Variants of a minibinder against a Gemella DnaD N-terminal domain-containing protein

The starting design is a helical minibinder of 76 residues that lies against a largely helical site on a DnaD N-terminal domain-containing protein from Gemella. All structures are computed, and every effect rests on a prediction model's rating of the interface, not on measurement.

Starting design: SSERDRELMALLREIARAILRGESLAPFGPRADALVERFGRNDAEFERIVREYGLDPDEVYIAILEVRAEAMKAAQ

Target: MININTNGLLIDTDFLMNYKKHNLSGEEALFLLQINYLTEQGKKLFSVNSFSAALDMTENEVFDKLNILLRKEVIKLSKDNRIYFTIFSNEGYYSLRELLKLVERVSSKVMTSKEIDIVTSWFDKKYTKAEIDEALSISTNINYVNGILNNKSIKEQNINYESDDNLGYDWFGR

The predicted pose of the binder on its target:
Amino acid sequence: MININTNGLLIDTDFLMNYKKHNLSGEEALFLLQINYLTEQGKKLFSVNSFSAALDMTENEVFDKLNILLRKEVIKLSKDNRIYFTIFSNEGYYSLRELLKLVERVSSKVMTSKEIDIVTSWFDKKYTKAEIDEALSISTNINYVNGILNNKSIKEQNINYESDDNLGYDWFGR
Amino acid sequence: SSERDRELMALLREIARAILRGESLAPFGPRADALVERFGRNDAEFERIVREYGLDPDEVYIAILEVRAEAMKAAQ
Repeated sequence: MININTNGLLIDTDFLMNYKKHNLSGEEALFLLQINYLTEQGKKLFSVNSFSAALDMTENEVFDKLNILLRKEVIKLSKDNRIYFTIFSNEGYYSLRELLKLVERVSSKVMTSKEIDIVTSWFDKKYTKAEIDEALSISTNINYVNGILNNKSIKEQNINYESDDNLGYDWFGR
Repeated sequence: SSERDRELMALLREIARAILRGESLAPFGPRADALVERFGRNDAEFERIVREYGLDPDEVYIAILEVRAEAMKAAQ
């Protein structure tokens, strides 16, 4: 049996050619790409230990490089130990404010504090625009959409989800 | 209009100052909708103003949403 994993890292062309505009050295740019890969574009939690092991660096070296990237504002850290990459294309992700506004528009109501927390968690977990748009096409109930997103495996659970009510909506009428 | 924008930017600065002083944001509830509508997108002016006070724009935006939510709850 042949299993071929041919997926390399797809690199943003603008970053590849113009990383110096962010005041990054080549070594710093490479490190940024490496942690982008290791975290699957910020979807996975990170630890200094895991980067240290994967990159064959001491934990102090990892910490120092992360701090350099933070100071240069090319990354941000969430409270949940996720990395947000500020300079790569955001075509696949909503900003937090875009996401909050989108959800209020689609749900046609003012969100409660609990609902704000729920939607903010989607941003922190780095769900893509495609994942969020698909979930919102199924339901406009924020708690229900949260269940869909957390369970990504609707097909694995073989749930016959009612999505027909969403077919006539302009979910993304911007 | 440019006058409405100036009023909303001044209101945002008042909110930022209240946050820095640790004051209640409840008084801003009646006007929170206008801020949310104006600054609900990636708005460079919102970010610039908030960062002048050393605050995180995402946290300030969420604070405005929560103030609005509390105002709605109190009106029930």

Binder helix 4 supplies most of the interface. Its Asp58, Tyr61 and Leu65 cover target Leu96, Arg97, Leu100 and Ile116, while its Glu66 lies near target Asp117. Further along, binder Arg68, Ala69 and Met72 meet target Glu104 and a loop bearing Val110 and Thr112. From binder helix 3, Phe46 and Glu47 reach target Arg97. Each edit below is made to the binder, on the best design so far.

The first design carries p.Glu37Ala, at a helix 2 glutamate with no lasting target contact. It comes out behind the starting design in the prediction and is set aside. The variant cannot be placed reliably on the target, and the contacts do not explain the loss.

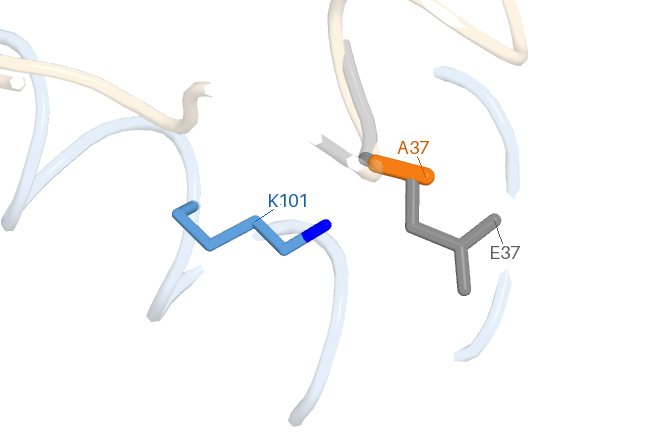
The p.Glu37Ala variant is laid onto the earlier pose near target Lys101, with the old side chain gray, the new one orange and target residues blue. Here and below, any dashes link polar atoms that lie close in one sampled model; some don't hold up in repeat predictions, and the text doesn't count them.

The edit p.Asp58Met replaces a helix 4 aspartate that rests against target Leu96 and forms a salt bridge with Arg97. Predicted affinity falls, so the starting design stands. No dependable pose emerges, but methionine is uncharged, and loss of the salt bridge is a likely cause.

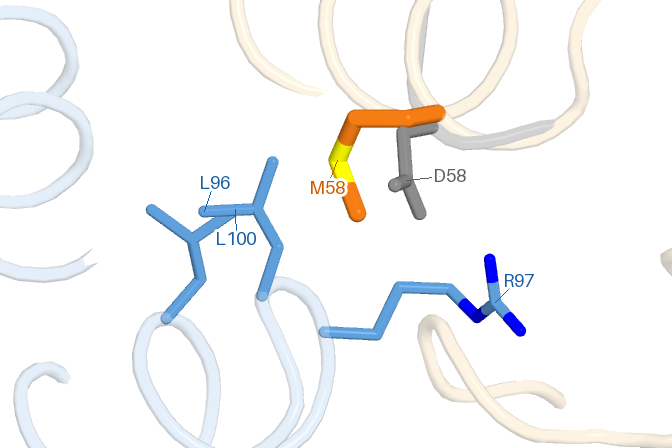
The p.Asp58Met variant is overlaid on the earlier pose with target Leu96, Arg97 and Leu100.

In helix 2, p.Gly40Ser adds a side chain where glycine only grazes target Arg97 and Lys101. This design is superior by the score and becomes the best design so far. Ser40 sits against target Lys101. The gain may come from this contact, or from serine being less disruptive to a helix than glycine.

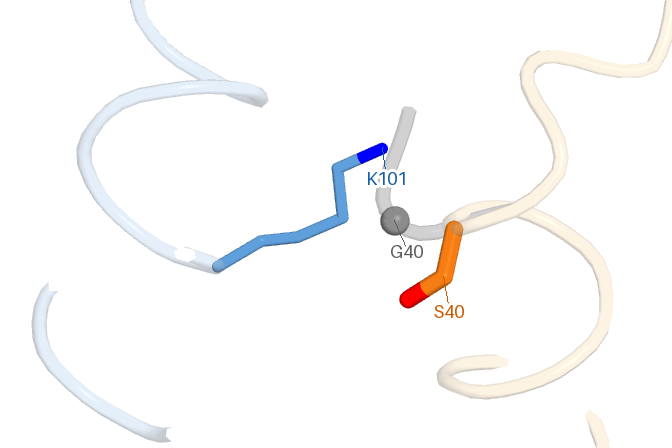
The edit p.Gly40Ser is shown beside target Lys101.

With Ser40 in place, p.Asn42Gln lengthens a binder loop residue that has no consistent contact with the target. The modelled interaction gets much weaker, and the edit is dropped. The variant's placement is uncertain. Asparagine adopts turn conformations more readily than glutamine, so the cause may lie in the loop leading into helix 3.

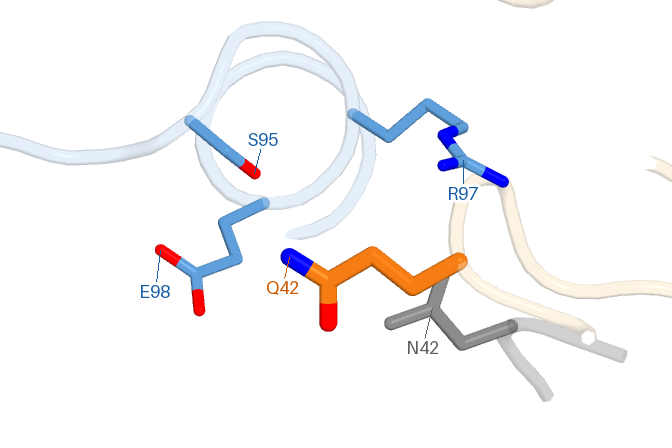
The p.Asn42Gln variant is laid onto the earlier pose near target Ser95, Arg97 and Glu98.

The edit p.Tyr61Arg replaces a helix 4 ring that lies across target Arg97, Leu100 and Lys101. The design is predicted to bind far worse, and Tyr61 stays. There is no reliable pose to inspect, but arginine probably gives up the ring's broad packing while bringing positive charge to an already basic patch.

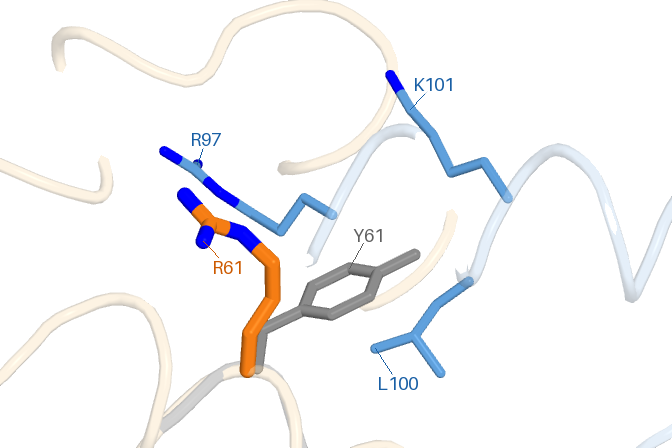
The p.Tyr61Arg variant is superimposed on the earlier pose with target Arg97, Leu100 and Lys101.

Near the end of helix 4, p.Met72Tyr changes a methionine that, in the best design so far, only brushes target Val110. Predicted affinity rises, and Tyr72 is carried forward with Ser40. The ring settles against Val110, presumably offering this nonpolar loop residue a broader, more rigid surface than methionine does.

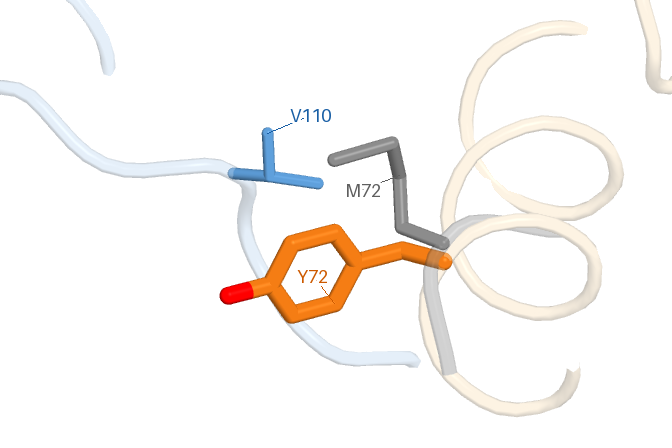
The edit p.Met72Tyr is shown with target Val110.

The next design, p.Val36Lys, alters a helix 2 valine in marginal contact with target Glu104. It is markedly inferior by the score and is not kept. Lys36 finds no stable partner on the target, and the binder shifts position. Valine may help pack the binder's own helices in a way that a long, charged side chain cannot.

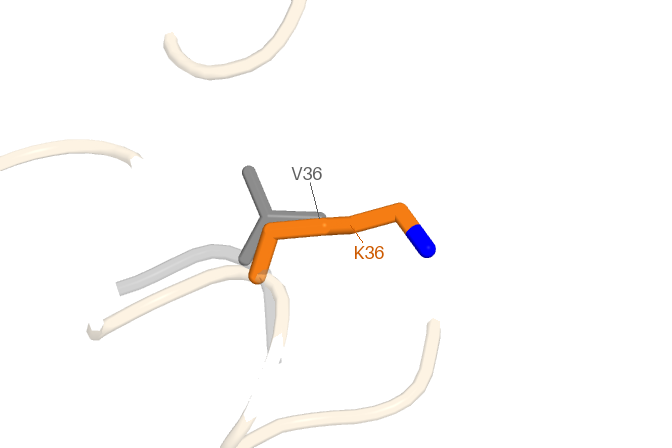
The edit p.Val36Lys is shown with the old binder laid onto the new pose and no target residue near enough to draw.

On helix 4, p.Ala69Phe puts a large ring where alanine rests on target Thr112. This design comes out far behind in the prediction, leaving Ala69 in place. Phe69 touches target Val110, Met111 and Thr112, and binder Ile62 gains contact with target Ile116. These added contacts do not account for the result, though the ring may be too bulky for a close fit against the loop.

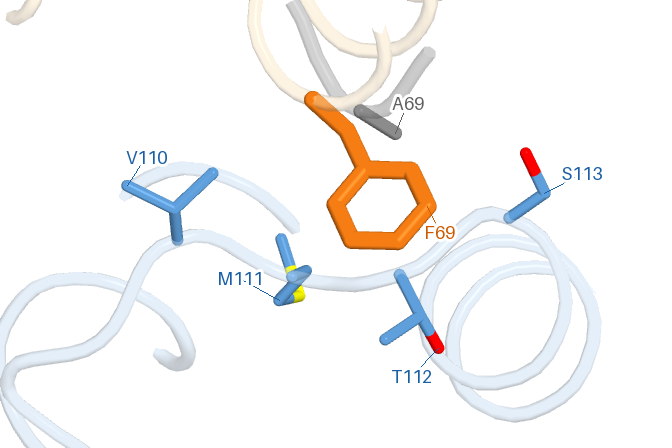
The edit p.Ala69Phe is shown with target Val110, Met111, Thr112 and Ser113.

The edit p.Asp58Leu places a branched, nonpolar side chain where aspartate touches target Leu96 and pairs with Arg97. Predicted affinity falls sharply, and the edit is discarded. The pose is again uncertain. Leucine might seem to suit Leu96, but like methionine it lacks the charge that Arg97 appears to favor.

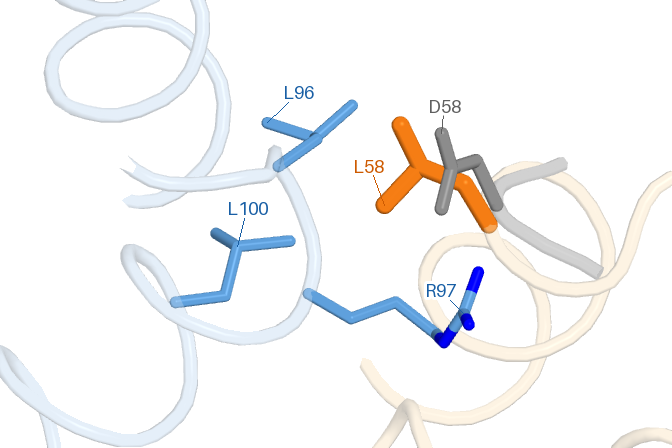
The p.Asp58Leu variant is laid onto the earlier pose with target Leu96, Arg97 and Leu100.

In helix 3, p.Glu47His replaces a glutamate that also forms a salt bridge with target Arg97. The modelled interaction becomes far weaker, so Glu47 remains. No trustworthy arrangement of the complex is obtained. Histidine is mostly uncharged at neutral pH and probably cannot stand in for the carboxylate.

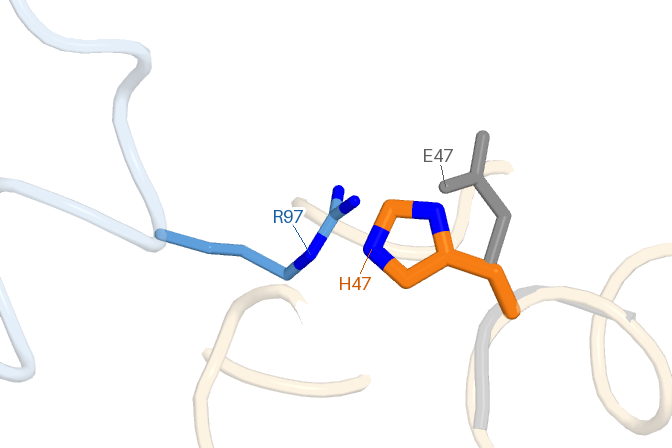
The p.Glu47His variant is overlaid on the earlier pose beside target Arg97.

With p.Asp58Asn, the aspartate that meets target Leu96 and Arg97 becomes an amide of nearly the same shape. The design is predicted to bind much worse and is set aside. Asn58 still rests on Leu96, but a hydrogen bond to Arg97 replaces the salt bridge, and binder Ile62 loses contact with target Leu100. Taken with methionine and leucine, this close mimic suggests that position 58 needs the negative charge itself.

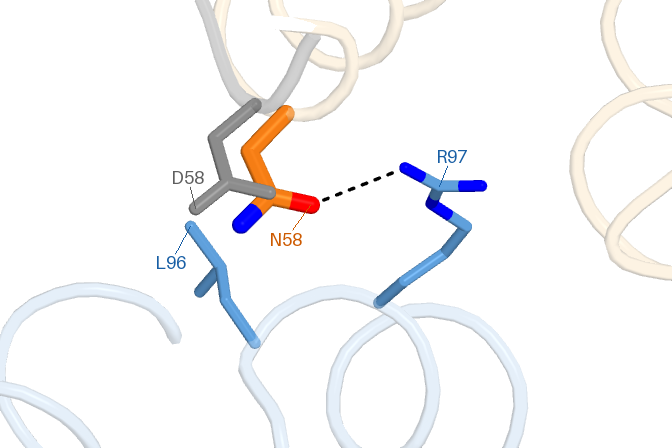
The edit p.Asp58Asn is shown with target Leu96 and Arg97, the old binder laid onto the new pose.

The edit p.Glu66Lys reverses the charge of a helix 4 residue that touches and hydrogen-bonds to target Ser113, close to Asp117. It comes out ahead in the prediction, and Lys66 joins Ser40 and Tyr72 in the best design so far. The lysine lies along target Ser113 and Ile116 and forms a salt bridge with Asp117. Elsewhere, binder Glu47 gains packing against target Arg97, while binder Ile62 leaves target Leu96 and Leu100. Turning repulsion into attraction at Asp117 is the likeliest source of the gain.

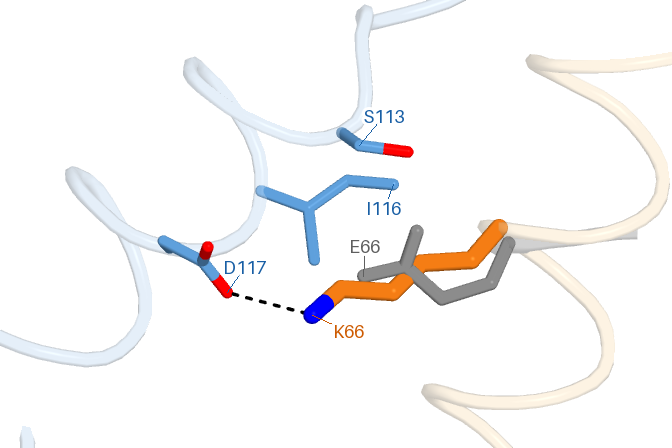
The edit p.Glu66Lys is shown with target Ser113, Ile116 and Asp117.

Also on helix 4, p.Arg68Asn shortens a side chain that pairs with target Glu104 and leans on Val110. Predicted affinity falls steeply, and Arg68 is retained. Asn68 makes only glancing contact with Val110 and none with Glu104. Binder Asp43 also loses its salt bridges to target Arg97 and Lys101, and binder Tyr61 parts from Lys101. The reach and charge of arginine thus seem to steady the wider interface.

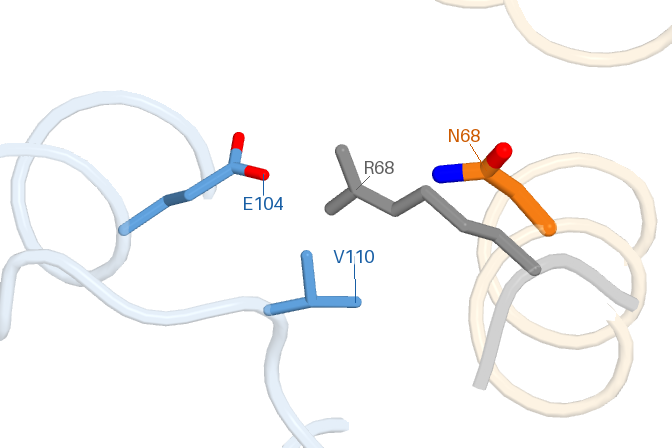
The edit p.Arg68Asn is shown with target Glu104 and Val110.

The edit p.Leu65Tyr enlarges a helix 4 leucine that now sits against target Leu100. The design is inferior by the score and is not adopted. Tyr65 contacts target Leu100, Met111 and Ile116 and hydrogen-bonds to Glu104. However, salt bridges are lost from binder Asp43 to target Arg97 and Lys101, and from binder Asp58 to Arg97. Making room for the ring may pull these pairs apart.

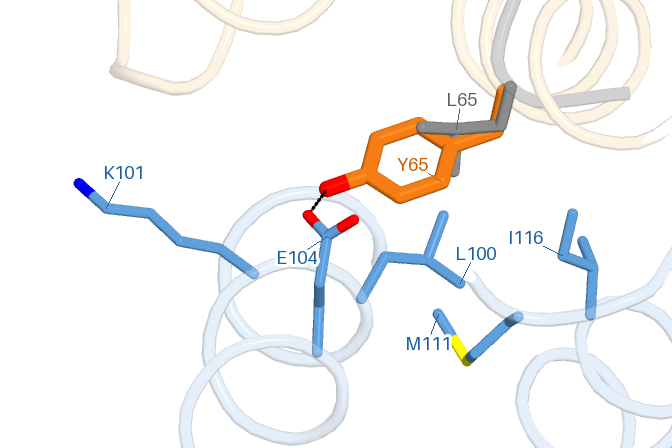
The edit p.Leu65Tyr is shown with target Leu100, Lys101, Glu104, Met111 and Ile116.

At the same position, p.Leu65Lys exchanges the leucine on target Leu100 for a flexible, charged side chain. The modelled interaction gets weaker, and Leu65 stays. Lys65 keeps the Leu100 contact and adds a salt bridge to target Glu104, while binder Glu47 loses its packing against target Arg97. As with tyrosine, a polar link to Glu104 apparently does not repay the loss of a compact, nonpolar fit.

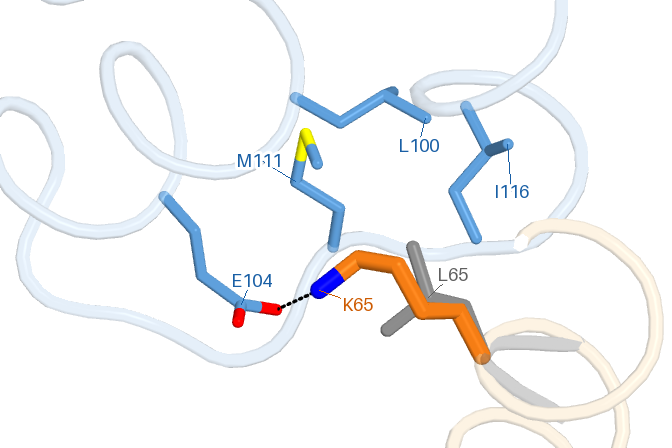
The edit p.Leu65Lys is shown with target Leu100, Glu104, Met111 and Ile116, the old binder laid onto the new pose.

The best design overall is p.Gly40Ser/p.Glu66Lys/p.Met72Tyr, which has a confidently modelled interface and is predicted to bind far better than the starting design.

Final design: SSERDRELMALLREIARAILRGESLAPFGPRADALVERFSRNDAEFERIVREYGLDPDEVYIAILKVRAEAYKAAQ

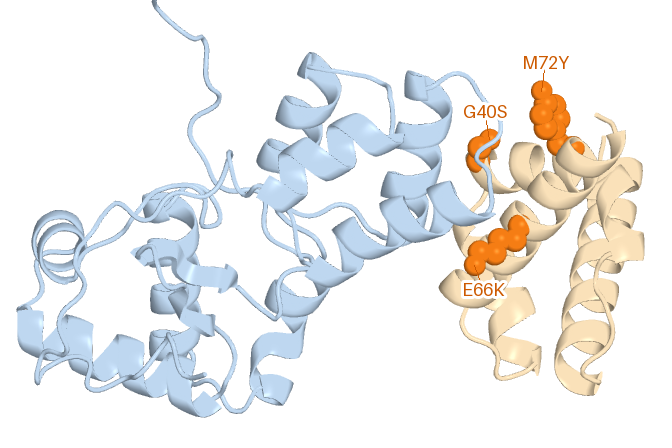
The final complex is shown with the target pale blue, the binder pale orange and the side chains that differ from the start as orange spheres.

The predictions favor a binder that matches the target's charges on either side of a nonpolar center. Acidic side chains at binder positions 43, 47 and 58 surround target Arg97, with Asp43 also reaching target Lys101. Long basic side chains at binder positions 66 and 68 pair with target Asp117 and Glu104, respectively. Binder Tyr61 and Leu65 supply a ring and a compact nonpolar side chain over target Leu100. At the target loop, a small residue at binder position 69 suits Thr112, and an aromatic one at 72 suits Val110. Binder Ser40 is preferred to glycine, although in the final model helix 2 meets target Lys101 through a backbone hydrogen bond from binder Phe39.

The predictions disfavor neutralizing binder positions 47, 58 or 68, placing positive charge at 61 or 65, and adding large rings at 65 or 69, even when new contacts form. They also favor keeping binder Val36, Glu37 and Asn42, despite their having little or no contact with the target.